# Nanobody swaps against an antitoxin domain

The target is an antitoxin Xre/MbcA/ParS-like toxin-binding domain-containing protein from Gammaproteobacteria.

Target sequence: MEIEMAISDTPPEHIVQSALLQNKAESAVGLKIACRIIQQWGASADQIEQILNLPYDLCQEAIEMAEVSLQPDQLHRIALVLDIHASLRSLFMNPDNVKGFITMQNYNAFFAGQTPLELLASGDMDELIRLKEHLSGLLIS

Starting nanobody, numbered sequentially rather than by an antibody scheme: QVQLQESGGGLVQAGGSLRLSCAVSGIVEGISRTYWYRQAPGKQRELVAIIYSGGIKLYADSAKGRFTISRDNTKNTVYLQMDNLKPEDTAVYYCNAVRGGTRYWGQGTQVTVSS

Here is the predicted structure of the unmutated complex.
Amino acid sequence: MEIEMAISDTPPEHIVQSALLQNKAESAVGLKIACRIIQQWGASADQIEQILNLPYDLCQEAIEMAEVSLQPDQLHRIALVLDIHASLRSLFMNPDNVKGFITMQNYNAFFAGQTPLELLASGDMDELIRLKEHLSGLLIS
Amino acid sequence: QVQLQESGGGLVQAGGSLRLSCAVSGIVEGISRTYWYRQAPGKQRELVAIIYSGGIKLYADSAKGRFTISRDNTKNTVYLQMDNLKPEDTAVYYCNAVRGGTRYWGQGTQVTVSS
């Protein structure tokens, strides 16, 4: 099941990241955006649940809701997804290549034959942080 | 089998408060989430709030800042605390729970807010 969200209703991603730590209404916006991004990466429902540490049905039900109460861990995971997406968009001029990168086996030493999506969907916060930092390194090299 | 019974409705002046209860009986283990809906005369039923078994809570725009959903697991009861009530909150309020993909509804409780 996919989540559809109108682009015109969505603040720029970097503004949403700063605001996720501020209030429940901005957490709802961040959740909607993160769910959309991960679905666009081609993640399954189970993978979305592992990446964000929350029930998949929440992504669907948040679409029409004004506020959501999330735990700090979940807020941090949302912020990391937004950061990773921004980095991928800076690395790849064609958006289709973002999905191609995220879903293909990568034999670089960092990925060791995993797809980036598999690494993200481990459920481990440290793996999200590792990927964010890896992508940041690629941008400056 | 899950059975839901709402209570706590009534007549209240604008600015007042009510706490609605949704008592859940039958096989309660495995309920993934519980909802509050409302339906005003002549309007479509609308979702007000959701509580997930893990404690995540969601609120519609009409409820934010005024309504609080909560759960007491020892009583198997989900509450909707409604503060600063307005005449436009007048509606029949229904609770609804999902267990194993199946949705169960209560009978509803009337809330009337007078000016």

Every structure and outcome here is a computed prediction, untested by experiment.

## The CDR2 strand and CDR1

If the swaps I56V and Y59F go into the binder, is the modelled complex more or less stable?

Result: More stable, by prediction. In CDR2, the smaller V56 still rests against target L58 and L70. F59 keeps the backbone hydrogen bonds to target A66 and E67 and the packing against E67, so these contacts need no tyrosine hydroxyl. Binder G65 adds a backbone hydrogen bond to target E67. Neither swap can be credited alone, and both carry forward into the parent, the best design so far.

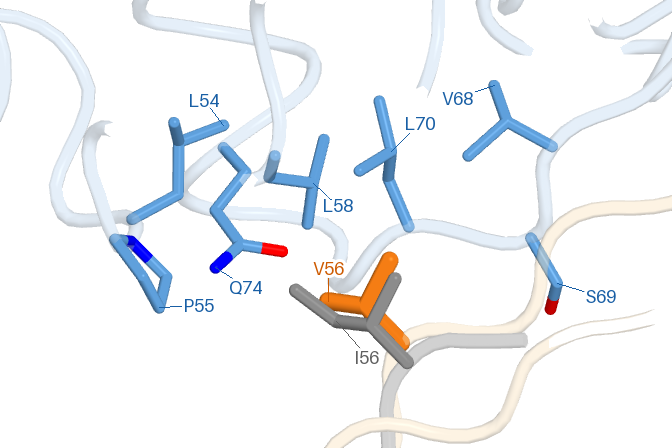
I56V near target L58, V68 and L70, with the old side chain gray, the new one orange and target residues blue. The close-ups each come from a single predicted structure, whose polar contacts are dashed; the discussion ignores those that don't recur across predictions.

Is R33N with K57G a predicted upgrade over the parent for binding?

Result: No, it is a large predicted downgrade. Binder R33, in CDR1, forms a salt bridge with target D57, whereas the short, neutral asparagine only grazes target E61. G57 keeps its backbone pairing with target S69 but has no side chain to lay against it. The lost salt bridge is a plausible cause, though glycine may also loosen the strand. The parent stays.

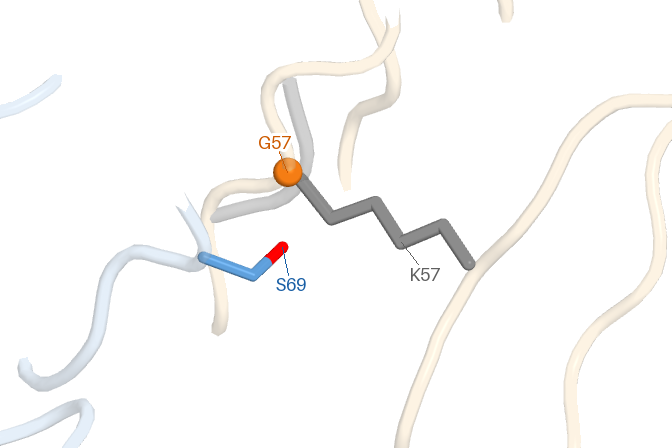
K57G beside target S69.

## Binder position 58 and the surrounding surface

What happens to predicted binding in the candidate with Y35R and L58W?

Result: It likely goes down sharply. In the parent, binder Y35 hydrogen-bonds to target E61, and binder L58 nestles among target L58, A62, M65 and V68. The candidate cannot be placed reliably, so its contacts are unknown. Tryptophan may be too bulky here, and any attraction between arginine and target E61 does not rescue the pair.

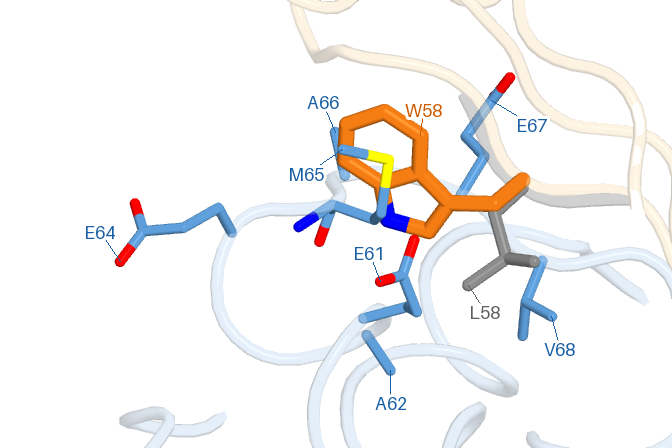
L58W overlaid on the parent's pose, near target A62, M65 and V68.

Would a candidate with V56N and L58Q be expected to bind more weakly than the parent, or more strongly?

Result: Much more weakly, the prediction says. Both swaps put polar amides where the parent has hydrocarbon: V56 against target L58 and L70, and binder L58 against the patch around target M65. No dependable arrangement emerges for the candidate. Burying an amide without hydrogen-bond partners is costly, which may explain the loss.

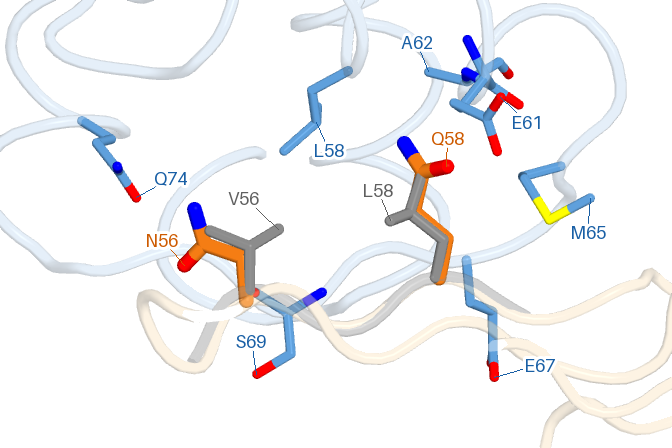
L58Q and V56N on the parent's pose, with target L58, A62, M65 and S69.

Do R33K and K57L enhance the nanobody's modelled binding?

Result: Yes, they are predicted to enhance it. Where the parent's R33 pairs only with target D57, K33 forms salt bridges with both D57 and E61, a helical turn apart. L57 keeps lysine's backbone bond and packing with target S69. Binder Y52 shifts its hydrogen bond from the backbone of target L58 to D57, and binder L58 loses touch with target V68. Better charge pairing may drive the gain, but the swaps are not tested separately. This candidate becomes the parent.

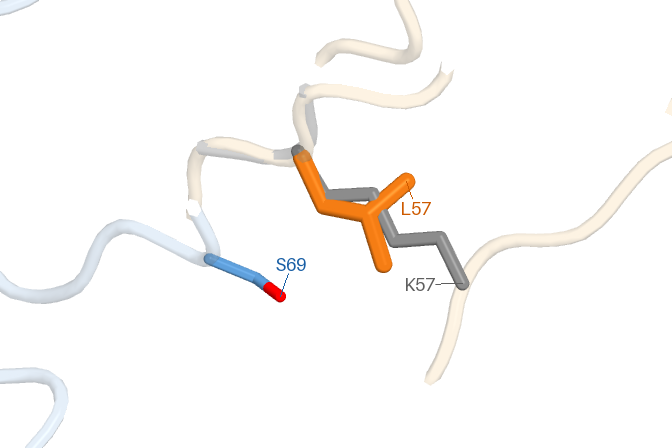
K57L next to target S69.

How do Y35N and L58H change computed affinity for the target?

Result: They lower computed affinity greatly. Binder Y35 and L58 both meet target E61 in the parent, and the leucine also covers target A62 and M65. The candidate has no trustworthy placement to inspect. Asparagine may be too short to replace tyrosine's hydrogen bond, while histidine brings a polar ring to a largely nonpolar patch.

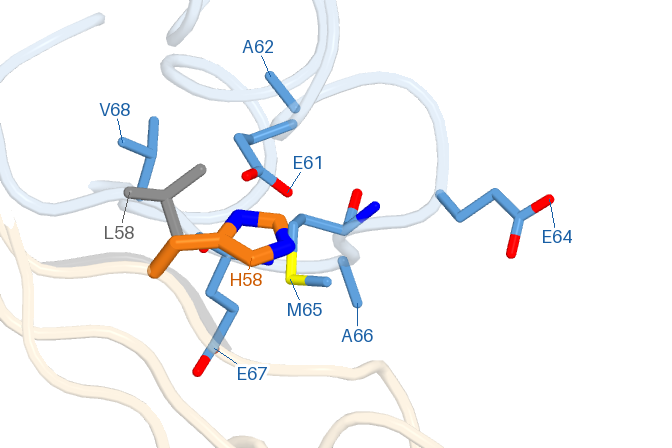
L58H superimposed on the parent's pose, beside target E61, A62 and M65.

If V56Q and L58Y go into the binder, is the predicted complex more or less stable?

Result: Far less stable, as modelled. The parent's compact V56 lies against target L58 and L70, and its own L58 against target E61, A62 and M65. Both replacements are larger and more polar, so they plausibly fit these surfaces poorly. Their actual contacts are too uncertain to read.

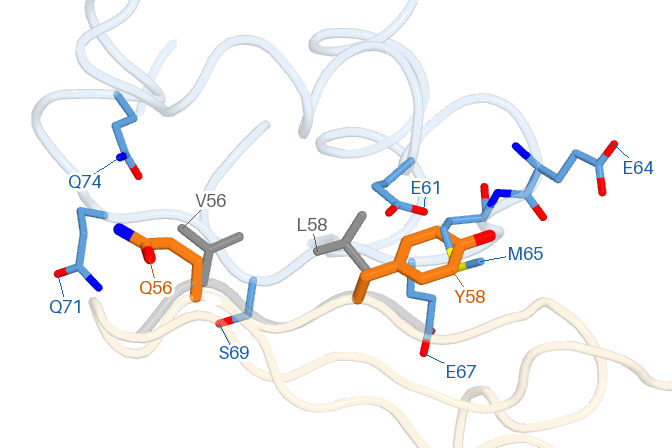
L58Y and V56Q on the parent's pose, near target E61, M65, S69 and Q71.

## The CDR2 turn and the residues facing the target helix

Is G55N with L57S an upgrade over the parent for predicted binding?

Result: No, it is predicted to be a sideways move. Binder G55 only brushes target S69 and Q71, while N55 gains a backbone hydrogen bond to Q71. S57 holds the backbone pairing with target S69 but gives up leucine's packing. Elsewhere, binder Y52 trades target D57 for E61, and binder Y35 loses its packing against E61. Gains and losses appear to cancel, and the parent is retained.

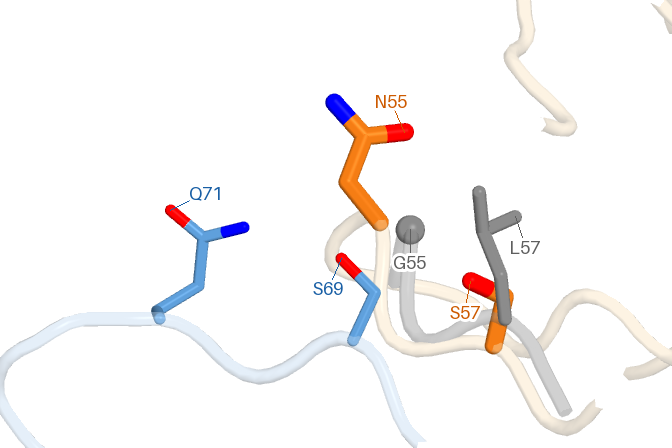
L57S and G55N with target S69 and Q71.

What happens to modelled binding with Y35F and I50P?

Result: It is expected to fall steeply. Binder Y35 and I50 both lean on target E61 in the parent. Phenylalanine lacks the hydroxyl that bonds to this glutamate, and proline may distort the strand at the start of CDR2. Either could be responsible, and the candidate yields no reliable complex to help decide.

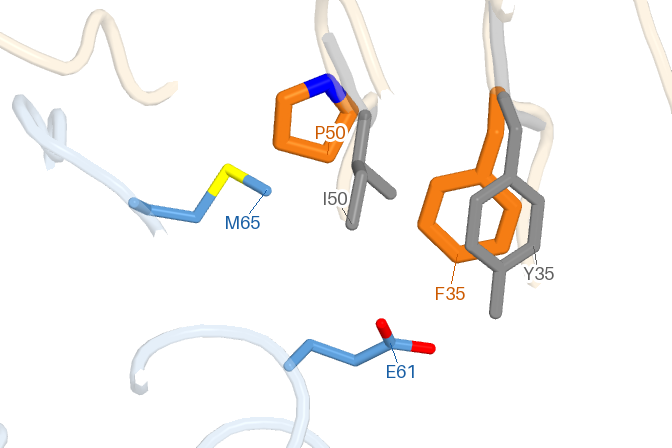
Y35F and I50P overlaid on the parent's pose, by target E61 and M65.

Would the candidate with K33Y and F59R be predicted to bind more weakly than the parent, or more strongly?

Result: Far more weakly, by prediction. Tyrosine cannot reproduce K33's salt bridges to target D57 and E61. Arginine at binder position 59 might seem a match for target E67, but the parent meets that residue through backbone pairing and packing. With the candidate's position unresolved, losing the charge at 33 and the ring at 59 are both possible causes.

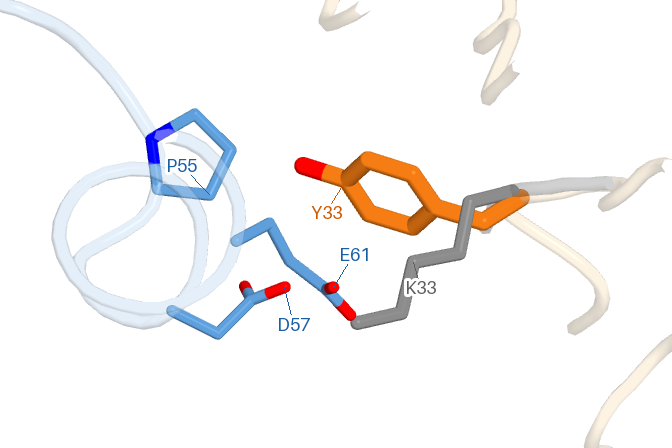
K33Y on the parent's pose, near target P55, D57 and E61.

Do Y52F and F59P enhance computed binding to the target?

Result: No, they reduce computed binding severely. Binder Y52 lies across target P55, D57 and L58 and hydrogen-bonds to D57, a bond the phenylalanine side chain cannot make. Proline has no backbone NH, so it probably disturbs the pairing of binder position 59 with target A66 and E67. This is inferred from the parent, as the candidate has no clear docking position.

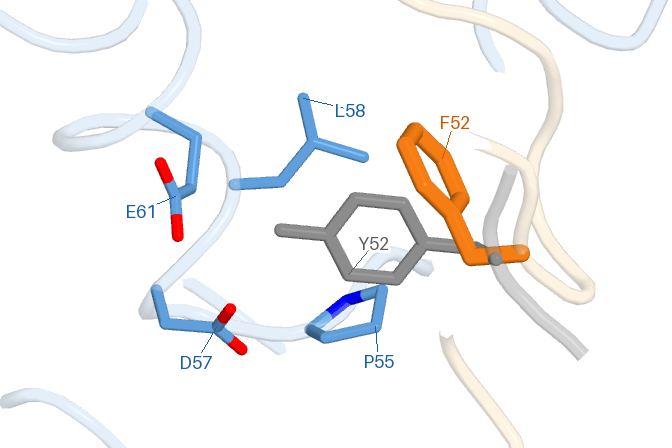
Y52F superimposed on the parent's pose, with target P55, D57, L58 and E61.

## The CDR2 strand and the interface aromatics

How do L58Y and F59S change predicted affinity?

Result: They are expected to lower it by a wide margin. Tyrosine may crowd the spot that binder L58 fills against target E61, A62 and M65. Serine could in principle keep F59's backbone bonds, but offers little surface to target E67. The modelled complex is too uncertain to confirm either idea.

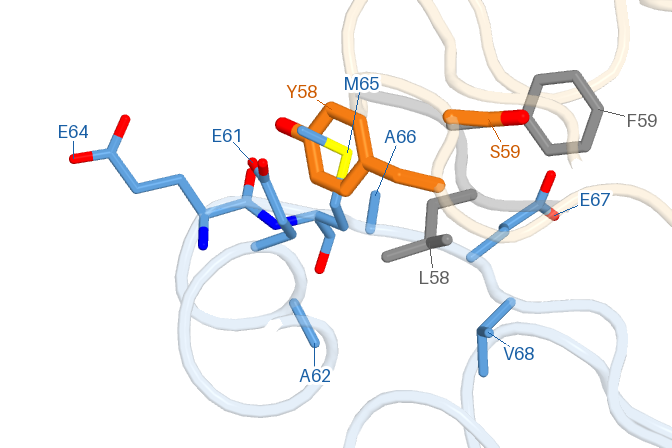
L58Y and F59S on the parent's pose, beside target A62, M65, A66 and E67.

If V56T and F59I go into the binder, is the computed complex more or less stable?

Result: Much less stable, in the prediction. T56 still touches target L58 but loses L70, while I59 preserves the backbone bonds to target A66 and E67 and the packing against E67. Binder Y52 also changes hydrogen-bond partners. A hydroxyl beside the target's leucines, or the missing ring at 59, may be costly, but these modest contact changes do not fully explain so large a drop.

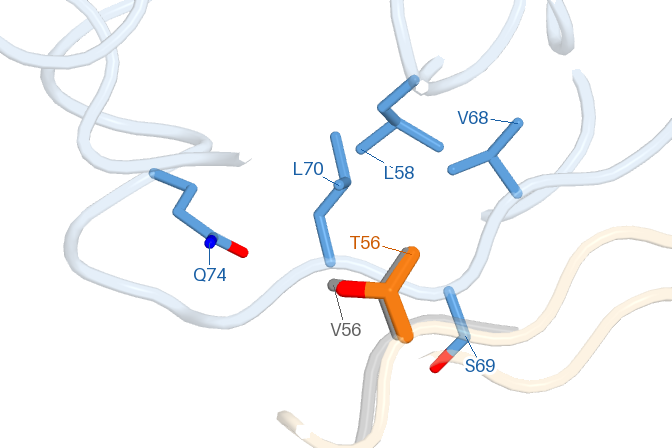
V56T among target L58, V68, S69 and L70.

Is L58I with F59K a predicted binding upgrade over the parent?

Result: No, it is a major predicted downgrade. Isoleucine is as nonpolar as leucine but branches nearer the backbone, which may spoil the fit against target E61, A62 and M65. Lysine replaces the ring lying on target E67 with a flexible, charged chain. No credible placement results, so neither swap can be singled out.

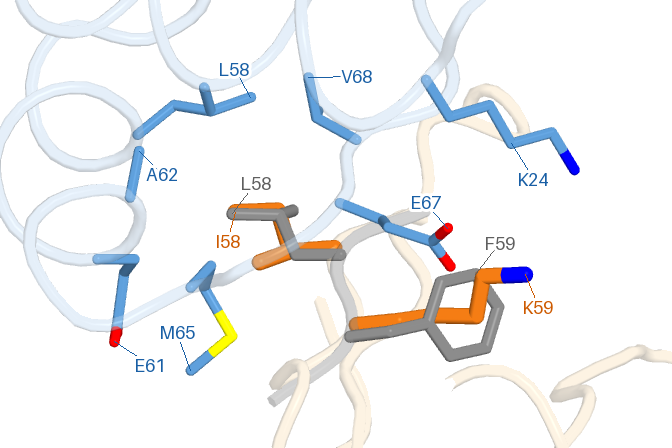
L58I and F59K overlaid on the parent's pose, near target E61, A62, M65 and E67.

What happens to computed binding in the candidate with Y35H and Y52W?

Result: It is predicted to go down a long way. The shorter H35 scarcely reaches target E61, losing tyrosine's hydrogen bond and packing. W52 still covers target P55, D57 and L58, but bonds to E61 instead of D57. Binder K33 loses its salt bridge to target D57, and binder L58 its contact with target A62. The new bond apparently cannot make up for the disturbed network around the two acids.

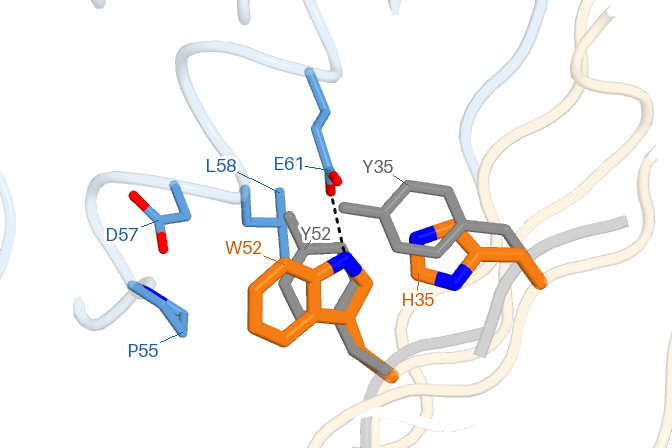
Y52W and Y35H with target P55, D57, L58 and E61.

Would G55D with L57E make modelled binding weaker than the parent's, or stronger?

Result: Weaker, according to the prediction. Like glycine, D55 hardly contacts target S69 and Q71, and E57 keeps leucine's backbone bond and packing with S69. The contacts therefore do not explain the decline. One possibility is that added negative charge suits an already acidic target site poorly.

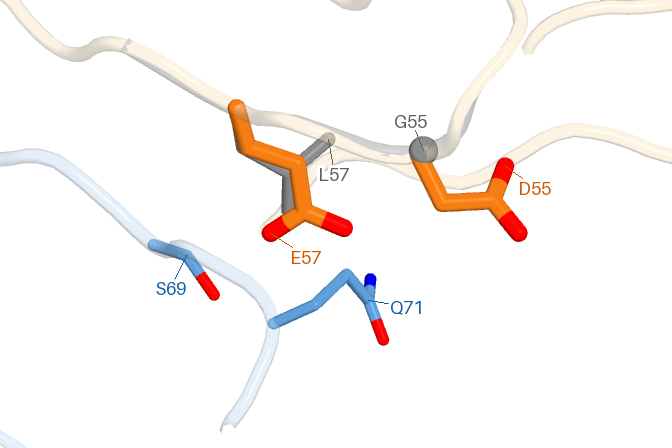
L57E and G55D beside target S69 and Q71.

Do L58P and F59M enhance predicted binding?

Result: No, predicted binding is greatly reduced. In the parent, binder L58 covers target E61, A62 and M65, while F59 pairs with the backbone of target A66 and E67. Proline could both shrink that cover and bend the strand, and methionine lacks the flat ring. The candidate's own contacts cannot be assigned with confidence, and the parent stays.

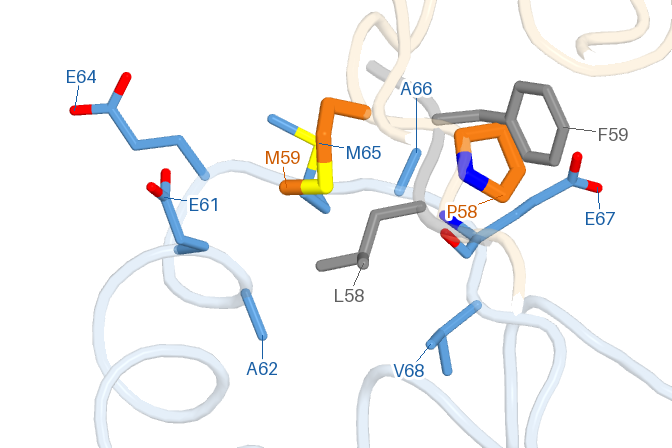
F59M and L58P on the parent's pose, near target A62, M65, A66 and E67.

## CDR3

How do T102V and R103H change modelled affinity for the target?

Result: They probably raise it, going by the prediction. Neither CDR3 position makes steady contact with the target before or after the swaps, so contacts do not account for the gain. An indirect effect on the loop's shape is possible. Both swaps are kept.

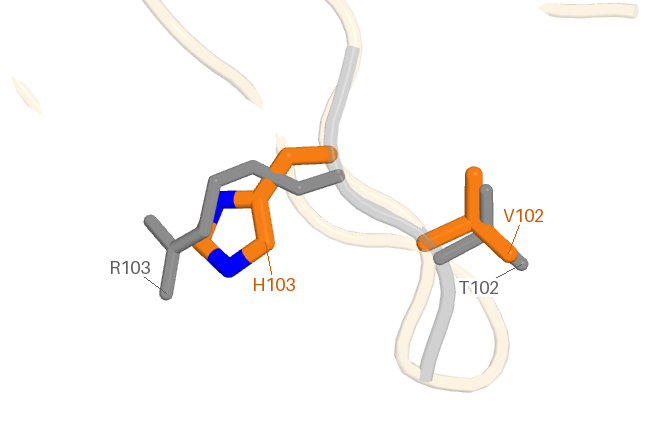
T102V and R103H, with no target residue near enough to be drawn.

## The whole interface

The best design carries R33K, I56V, K57L, Y59F, T102V and R103H. It is predicted to bind far better than the starting nanobody, and its interface is modelled with confidence.

Final sequence: QVQLQESGGGLVQAGGSLRLSCAVSGIVEGISKTYWYRQAPGKQRELVAIIYSGGVLLFADSAKGRFTISRDNTKNTVYLQMDNLKPEDTAVYYCNAVRGGVHYWGQGTQVTVSS

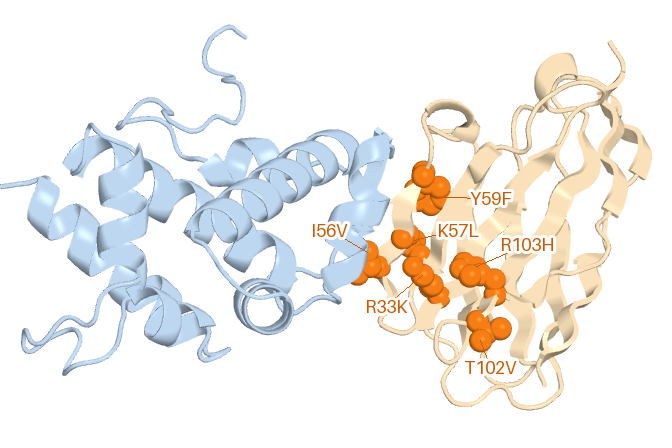
The final complex, with the target pale blue, the binder pale orange and side chains that differ from the start as orange spheres.

At the target's acidic helix, the predictions favor a positive side chain at binder position 33, where lysine reaches target D57 and E61. They also favor tyrosines at binder positions 35 and 52, which both pack and hydrogen-bond there, with binder I50 resting against target E61.

On the neighbouring nonpolar surface, they favor a compact hydrocarbon such as valine at binder position 56 and leucine at 58. Binder positions 57 and 59 pair with the target's strand through their backbones, and the favored design has leucine at the first and phenylalanine at the second. Framework residues L47, D61 and K64 of the binder touch target M65, A66 and E67 respectively, but are never varied.

Because the swaps come in pairs, the lesson at any single position is an inference. With that limit, the predictions favor avoiding a neutral residue at binder position 33, polar groups at 56, replacements for Y35 or L58, loss of the ring at 59, added acids at 55 and 57, and proline in the CDR2 strands.